The target is L-lactate dehydrogenase.

Target sequence: MTVSRTPRIVIIGAGAVGADTAYTLYLRERAPDIVLVDIDAQRARGEALDMQHGQALAGGSRVRAGNYADCAGAAIVIITAGAAQKPGQTREALLERNADIMATIVTEAERYMDPETVLLIATNPVDTLAQVAARHARRPASRVIGSGTVLDSARLRWALGEALAVDARHVHAHVIGEHGDSELVAWSHAHVAGAPIELPAAQCEEIARATRNGAYEVIAAKGHTSYAIALSLDRICAAILNDDHAILTVSTHLDGAYGIDDLYLSVPCVVGRAGIERVIELTLNADERAALARSAAVLRERIVQPVTC

Starting minibinder sequence: SPRRKRPIIILRLTGDDGRRLFKVFWHDADDDLRTRVFPVPRDNAADTAAARREAIRFARRLL

Structure prediction before any mutation:
Amino acid sequence: MTVSRTPRIVIIGAGAVGADTAYTLYLRERAPDIVLVDIDAQRARGEALDMQHGQALAGGSRVRAGNYADCAGAAIVIITAGAAQKPGQTREALLERNADIMATIVTEAERYMDPETVLLIATNPVDTLAQVAARHARRPASRVIGSGTVLDSARLRWALGEALAVDARHVHAHVIGEHGDSELVAWSHAHVAGAPIELPAAQCEEIARATRNGAYEVIAAKGHTSYAIALSLDRICAAILNDDHAILTVSTHLDGAYGIDDLYLSVPCVVGRAGIERVIELTLNADERAALARSAAVLRERIVQPVTC
Amino acid sequence: SPRRKRPIIILRLTGDDGRRLFKVFWHDADDDLRTRVFPVPRDNAADTAAARREAIRFARRLL
């Protein structure tokens, strides 16, 4: 136990996702010390001050603006920083800018982070950027976690709960693979109270499509998404800080499991204080195995074989 | 954890202008992050293979 150390979460990126994540952690009293860091220091200061104005009405968490030196002593460093997709811009066009941003952030944060700190990546495209982060980090891949399909699995559970008229928290269902167009639902493992999902195949296909496209309608209406990803990041933080051994579909480094080598994508993982403690290798049917392989192939195209020393 | 030499990473990317490229990331002797871009002039297999080969050759000289 570290004597006199206050657990800290550092959030790098004070845009909508970062700010709403900080506020979610603040309200949930997730950690006593929450630090916002942004290249635009005034943005980080403004977001922190706005939350500080509510301190007399809040609980035991404190939020402040800081810098990379605050990564020293952090239990978790969350990276949400990234360029926004512009109208008419492809998803792939963002990757270069966000790869530069990610490489810079991890290089700087690693100057201060303790070995046990977990890096939590939310910048999109998250699977590739979690792999970029892991390659620039000085920690094992088990301590570099992408938010993955935790949000997609939550959307799926919500949609199934609505269709089945049950509380979403009682729905067991996973979205796995890329956090993107090639994700898949592991239908063979989906159930409520141990009973298979009893819906027509066409309805299941529609739910999967709506889950995959879930951000589009929100972005069209308000210009960004931030609330459900903030809840997803909070859930992952809780698993780490409380050593929950929670099963979450985070983006994790695979090197053998599912027949996939040296690649980040989402599968069910046991998450606890050490980060990724175990990959849960589902027994998938033939169609699911093929879909996961296609999803891995999409991600593989982005990464040239590394030159190692 | 013992310090280890940072690996060199090469990504196949699309830039802000829509053009394909390969980008090499490495850390220099002062541990400063450095990058270099190898563009793909036209989106075809020959130009892609050439840019990939150039990026890999460059990265190997950094070892």

Every structure and binding outcome described here comes from computation rather than experimental measurement.

## Variant 1: Phe22 to Leu

Phe22, on the binder's second strand, rests against the target's Val304. With Leu in its place, the binder is predicted to match the starting design, which remains the best design so far. The leucine cannot be placed reliably, so it is unclear whether it takes over the ring's hydrophobic contact.

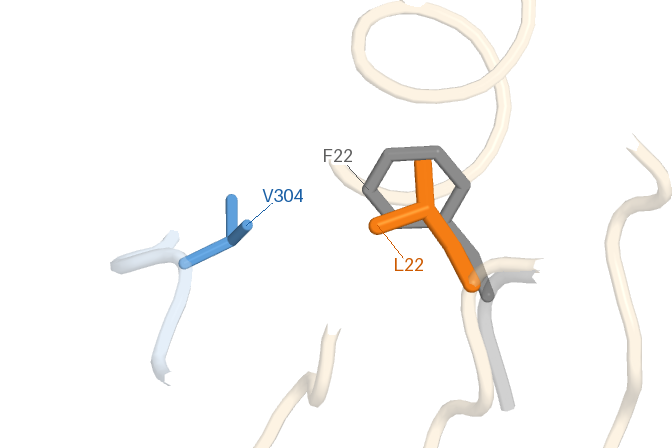
Phe22 to Leu, with the old side chain in gray, the new one in orange and the target's Val304 in blue. These views use one predicted model apiece and draw its polar contacts as dashes; the text follows the consensus of the predictions, so the two can differ.

## Variant 2: Ile8 to Val

The binder's loop residue Ile8 grazes the target's Pro306 and Val307. Modeling suggests that the binder roughly retains its affinity with Val here, so Ile8 stays. The shorter side chain finds no lasting partner, and binder Lys5 leaves target Cys309, which suggests that these contacts contribute little.

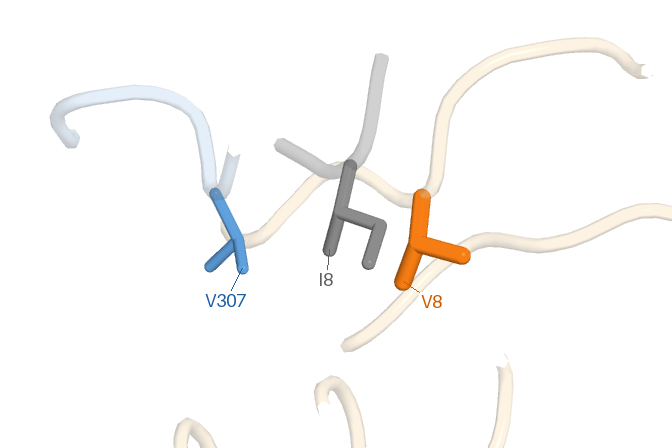
Ile8 to Val, with the target's Val307.

## Variant 3: Leu63 to Met

Leu63 ends the binder chain and lies against the target's Val307 and Cys309. When it becomes Met, predicted binding is essentially unchanged, and the replacement is not kept. Methionine touches only Cys309, which binder Lys5 no longer reaches. The chain end seems to tolerate either hydrophobic side chain.

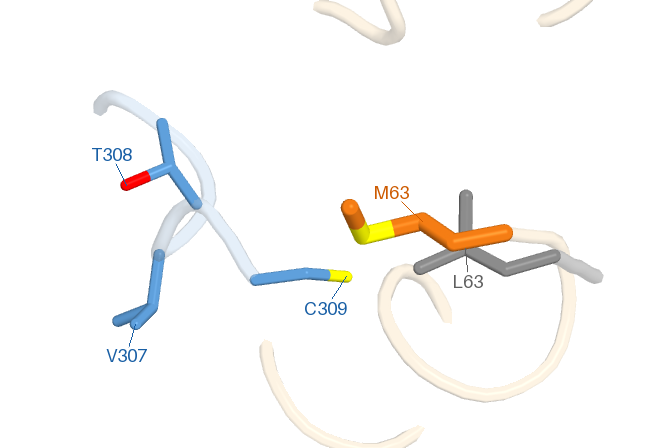
Leu63 to Met, with the target's Val307, Thr308 and Cys309.

## Variant 4: Arg4 to Met

Arg4, in the binder's opening loop, has no stable contact with the target. On this prediction, replacing it with Met would make binding little different, so Arg4 remains. Methionine also fails to engage, probably explaining the tie. Elsewhere, binder Arg12 gains a salt bridge with target Glu301, while the backbone of binder Asp31 loses its hydrogen bond to target Arg111.

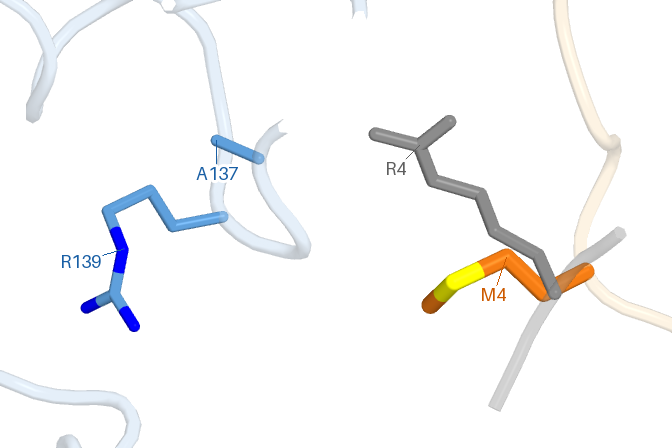
Arg4 to Met, with the target's Ala137 and Arg139.

## Variant 5: Leu21 to Asn

Leu21, on the binder's second strand, leans on the target's Glu96. Introducing Asn keeps predicted affinity about level, and the replacement is set aside. The polar side chain only brushes Glu96, and binder Lys5 leaves target Cys309. New contacts may compensate: binder Lys23 settles against target Glu96, and binder Pro7 against target Arg135.

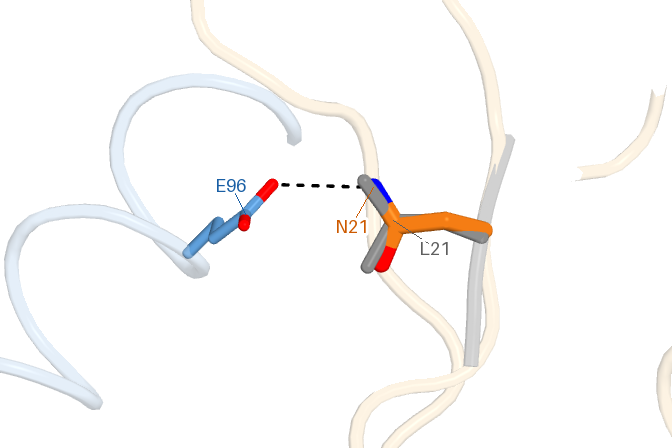
Leu21 to Asn, with the target's Glu96.

## Variant 6: Asp16 to Pro

Asp16, in a binder loop, lies against the target's Arg97 and forms a salt bridge with it. Versus the best design so far, the Pro variant is expected to bind about equally well, so Asp16 stays. Proline gives up the bridge and merely skims the target's Ala93 and Glu96, while binder Asp31 loses its backbone hydrogen bond to target Arg111. The charge pair at position 16 appears dispensable.

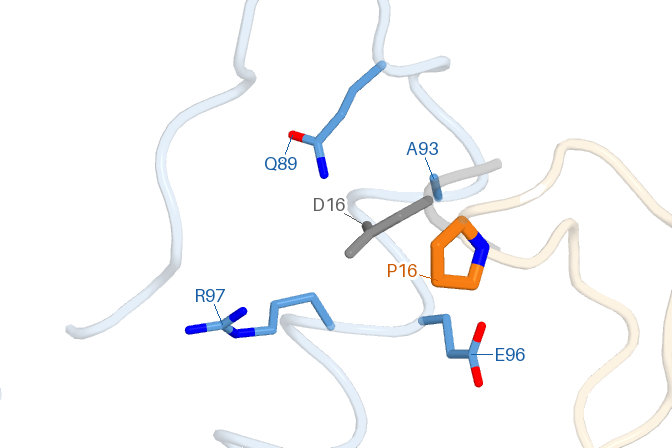
Asp16 to Pro, with the target's Gln89, Ala93, Glu96 and Arg97.

## Variant 7: Asp16 to Met

The same binder aspartate, paired with the target's Arg97, now becomes a flexible, uncharged methionine. With Met16 in place, the binder is predicted to match the best design so far, still the starting sequence. The side chain's position is uncertain, but the result again suggests that a negative charge is not required here.

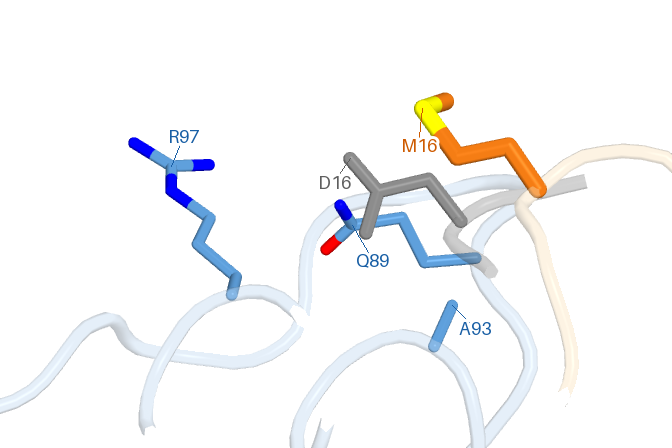
Asp16 to Met, with the target's Gln89, Ala93 and Arg97.

## Variant 8: Ile8 to Gln

Binder Ile8, in light contact with the target's Pro306 and Val307, is replaced by Gln. Modeling suggests that the binder gains affinity, and this becomes the best design so far.

The backbone of Gln8 hydrogen-bonds to target Arg135. The binder's Pro7, Ile9 and Arg60 gain contacts with the target's Arg135, Ile303 and Val307 respectively, although binder Asp31 loses its backbone bond to target Arg111. Unlike Ile and Val, Gln does not branch next to the backbone, which may let the loop settle more favorably.

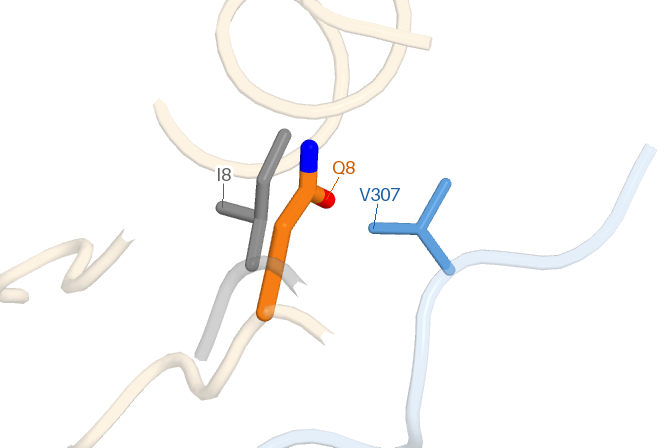
Ile8 to Gln, with the target's Val307.

## Variant 9: Asp16 to His

With Gln8 carried forward, binder Asp16 only brushes the target's Gln89, Ala93 and Glu96. On this prediction, replacing it with His would make binding much weaker, and the variant is dropped. Histidine has no dependable modeled position, so contacts do not explain the loss. Since Pro and Met are tolerated in the starting design, losing the charge is unlikely to be the whole reason.

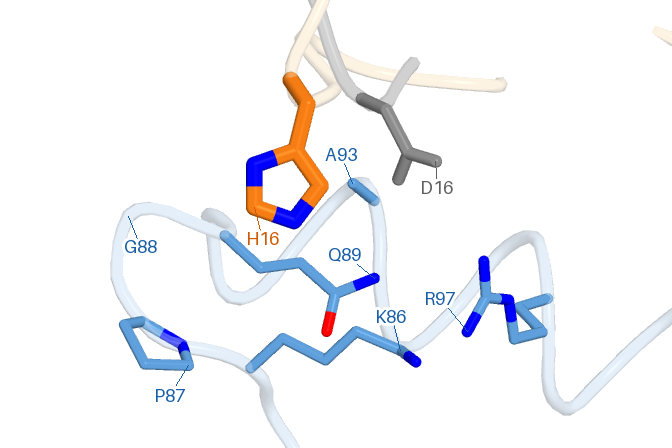
Asp16 to His, with target residues including Gln89, Ala93 and Arg97.

## Variant 10: Lys23 to Arg

Lys23, on the binder's second strand, forms salt bridges with Glu96 and Asp100 on a target helix. Introducing Arg sharply lowers predicted affinity, so Lys23 stays. The arginine's placement is unresolved. Both residues are positive, so the site may depend on shape, with lysine's compact amino group fitting where arginine's broad, flat tip does not.

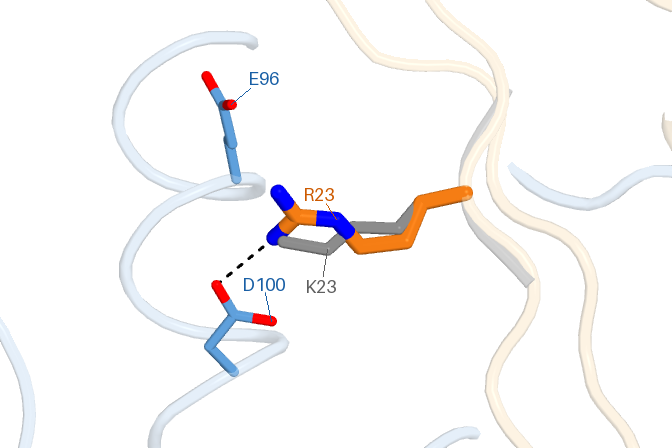
Lys23 to Arg, with the target's Glu96 and Asp100.

## Variant 11: Ile9 to Asp and Asp16 to Glu

Ile9, on the binder's first strand, nestles among the target's Gln131, Val132, Arg135 and Ile303, while binder Asp16 skims the target's Gln89, Ala93 and Glu96. Versus the best design so far, the variant with Asp9 and Glu16 is predicted to bind worse, and neither replacement is kept.

Asp9 forms a salt bridge with target Arg135 but loses its other neighbors. Glu16 hydrogen-bonds to target Gln89 and pairs with target Arg97. Binder His27 gains contact with target Thr107, and binder Arg3 moves away from the like-charged target Arg138, but binder Arg6 loses its hold on the target's His136 and Arg138. Lost hydrophobic contact at position 9 may outweigh the new salt bridges, though neither replacement is tested alone.

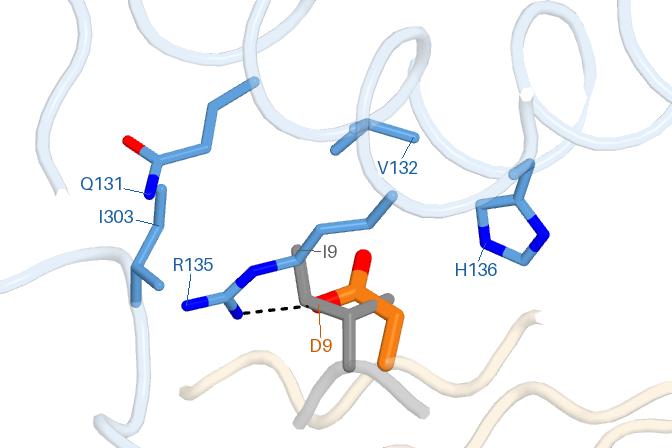
Ile9 to Asp, with the target's Gln131, Val132, Arg135, His136 and Ile303.

## Variant 12: Ile9 to Met and Arg52 to Gln

Binder Ile9 again starts among the target's Gln131, Val132, Arg135 and Ile303, and Arg52, on the binder's helix, just reaches target Val304. With Met9 and Gln52 in place, the binder is predicted to outperform the best design so far, and both are carried forward.

Met9 keeps the same neighbors, and Gln52 rests more fully against Val304. The binder's Pro7, Leu11 and Leu63 lose contact with the target's Arg135, Val132 and Val307 respectively. Flexible methionine may fit its niche better, and neutral glutamine may suit a valine neighbor better than arginine does, but their contributions cannot be separated.

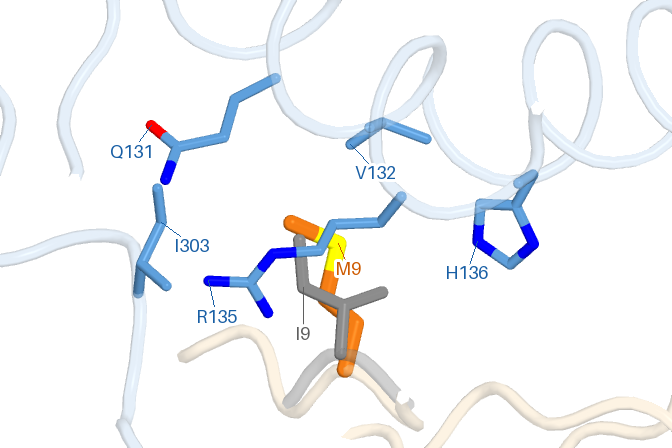
Ile9 to Met, with the target's Gln131, Val132, Arg135, His136 and Ile303.

## Variant 13: Ile10 to Met

Ile10, on the binder's first strand, holds target Val304 through side-chain contact and a hydrogen bond between their backbones. Modeling suggests that the binder loses a great deal of affinity with Met here, so Ile10 stays.

Met10 preserves both interactions, but Ile56 on the binder's helix loses touch with Val304. Branched, strand-favoring isoleucine may organize the hydrophobic cluster around that valine, although the contacts only partly explain so large a loss.

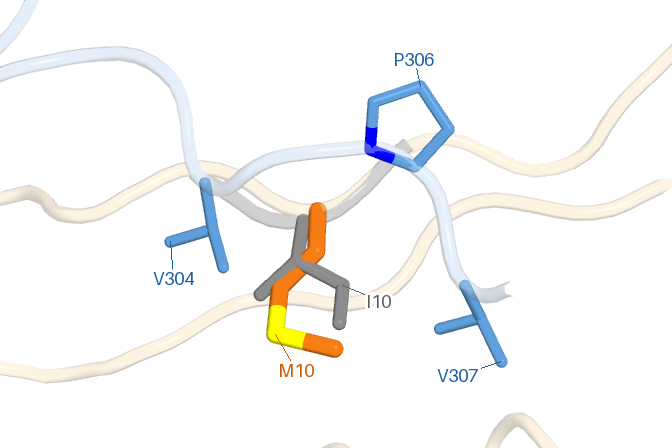
Ile10 to Met, with the target's Val304, Pro306 and Val307.

## Variant 14: Arg12 to Phe

Further along that strand, binder Arg12 shares a backbone hydrogen bond with target Arg302. When it becomes Phe, binding is expected to persist largely unchanged, and the replacement is not adopted. The bond survives, the ring lies against the target's Glu301 and Arg302, and binder Lys23 adds contact with target Glu96. The backbone pairing probably matters more here than the side chain.

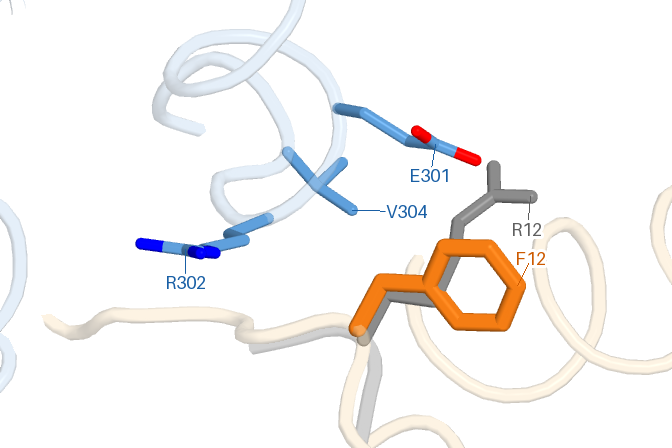
Arg12 to Phe, with the target's Glu301, Arg302 and Val304.

## Variant 15: Gln8 to Pro

In the best design so far, binder Gln8 now makes only glancing contact with the target's Arg135 and Pro306. Introducing Pro raises predicted affinity, and the replacement is kept. Pro8 restores the backbone hydrogen bond to target Arg135. Proline's ring restricts the backbone and may hold the loop in a shape that presents its carbonyl for this bond.

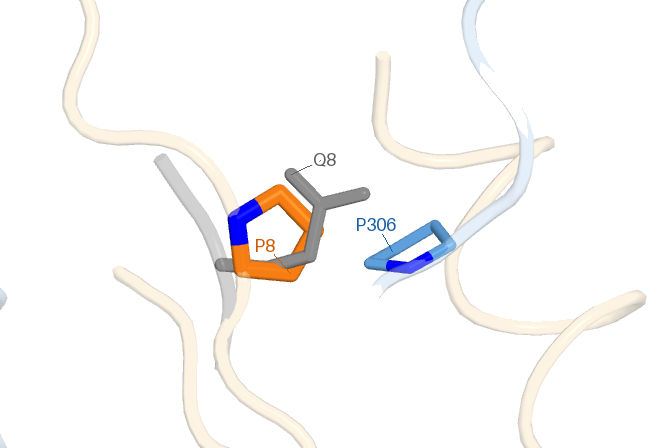
Gln8 to Pro, with the target's Pro306.

## The resulting design

The best design overall carries Ile8 to Pro, Ile9 to Met and Arg52 to Gln. It is predicted to bind far better than the starting design, and its interface is modeled with confidence.

Final sequence: SPRRKRPPMILRLTGDDGRRLFKVFWHDADDDLRTRVFPVPRDNAADTAAAQREAIRFARRLL

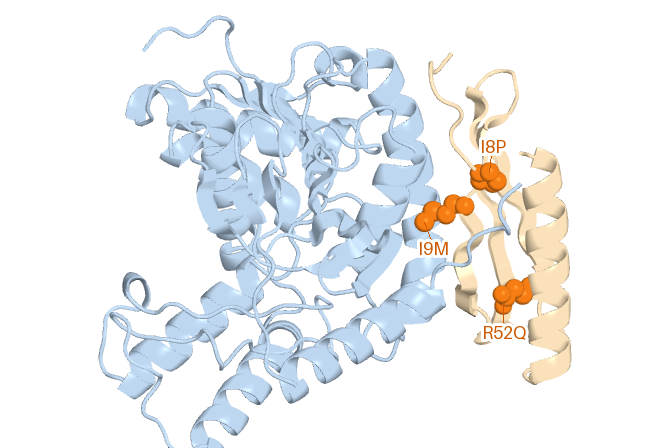
The final complex, with the target in pale blue, the binder in pale orange and side chains that differ from the start as orange spheres.

## What this target wants

The predictions favor a binder strand that pairs, through the backbones of positions 10 and 12, with the target's Val304 and Arg302. Position 10 prefers Ile to Met, while position 12 accepts Arg or Phe. The binder's Ile10, Phe22, Gln52 and Ile56 form an uncharged cluster around target Val304. Nearby, Pro is the favored residue at binder position 8, with its backbone bonded to target Arg135, and position 9 appears to suit a hydrophobic side chain, best as Met together with Gln52.

Along the target's helices, the predictions favor Lys at binder position 23, bridging the target's Glu96 and Asp100. The binder's Leu13, Phe25 and Leu33 add nonpolar contact, though no variant tests them. Binder positions 4, 21, 22 and 63 tolerate the replacements tried without benefit.

The predictions argue against Met10, His16, Arg23 and the combination of Asp9 with Glu16 in the binder. On this surface, a chemically similar replacement can be costly, and extra salt bridges do not guarantee stronger predicted binding.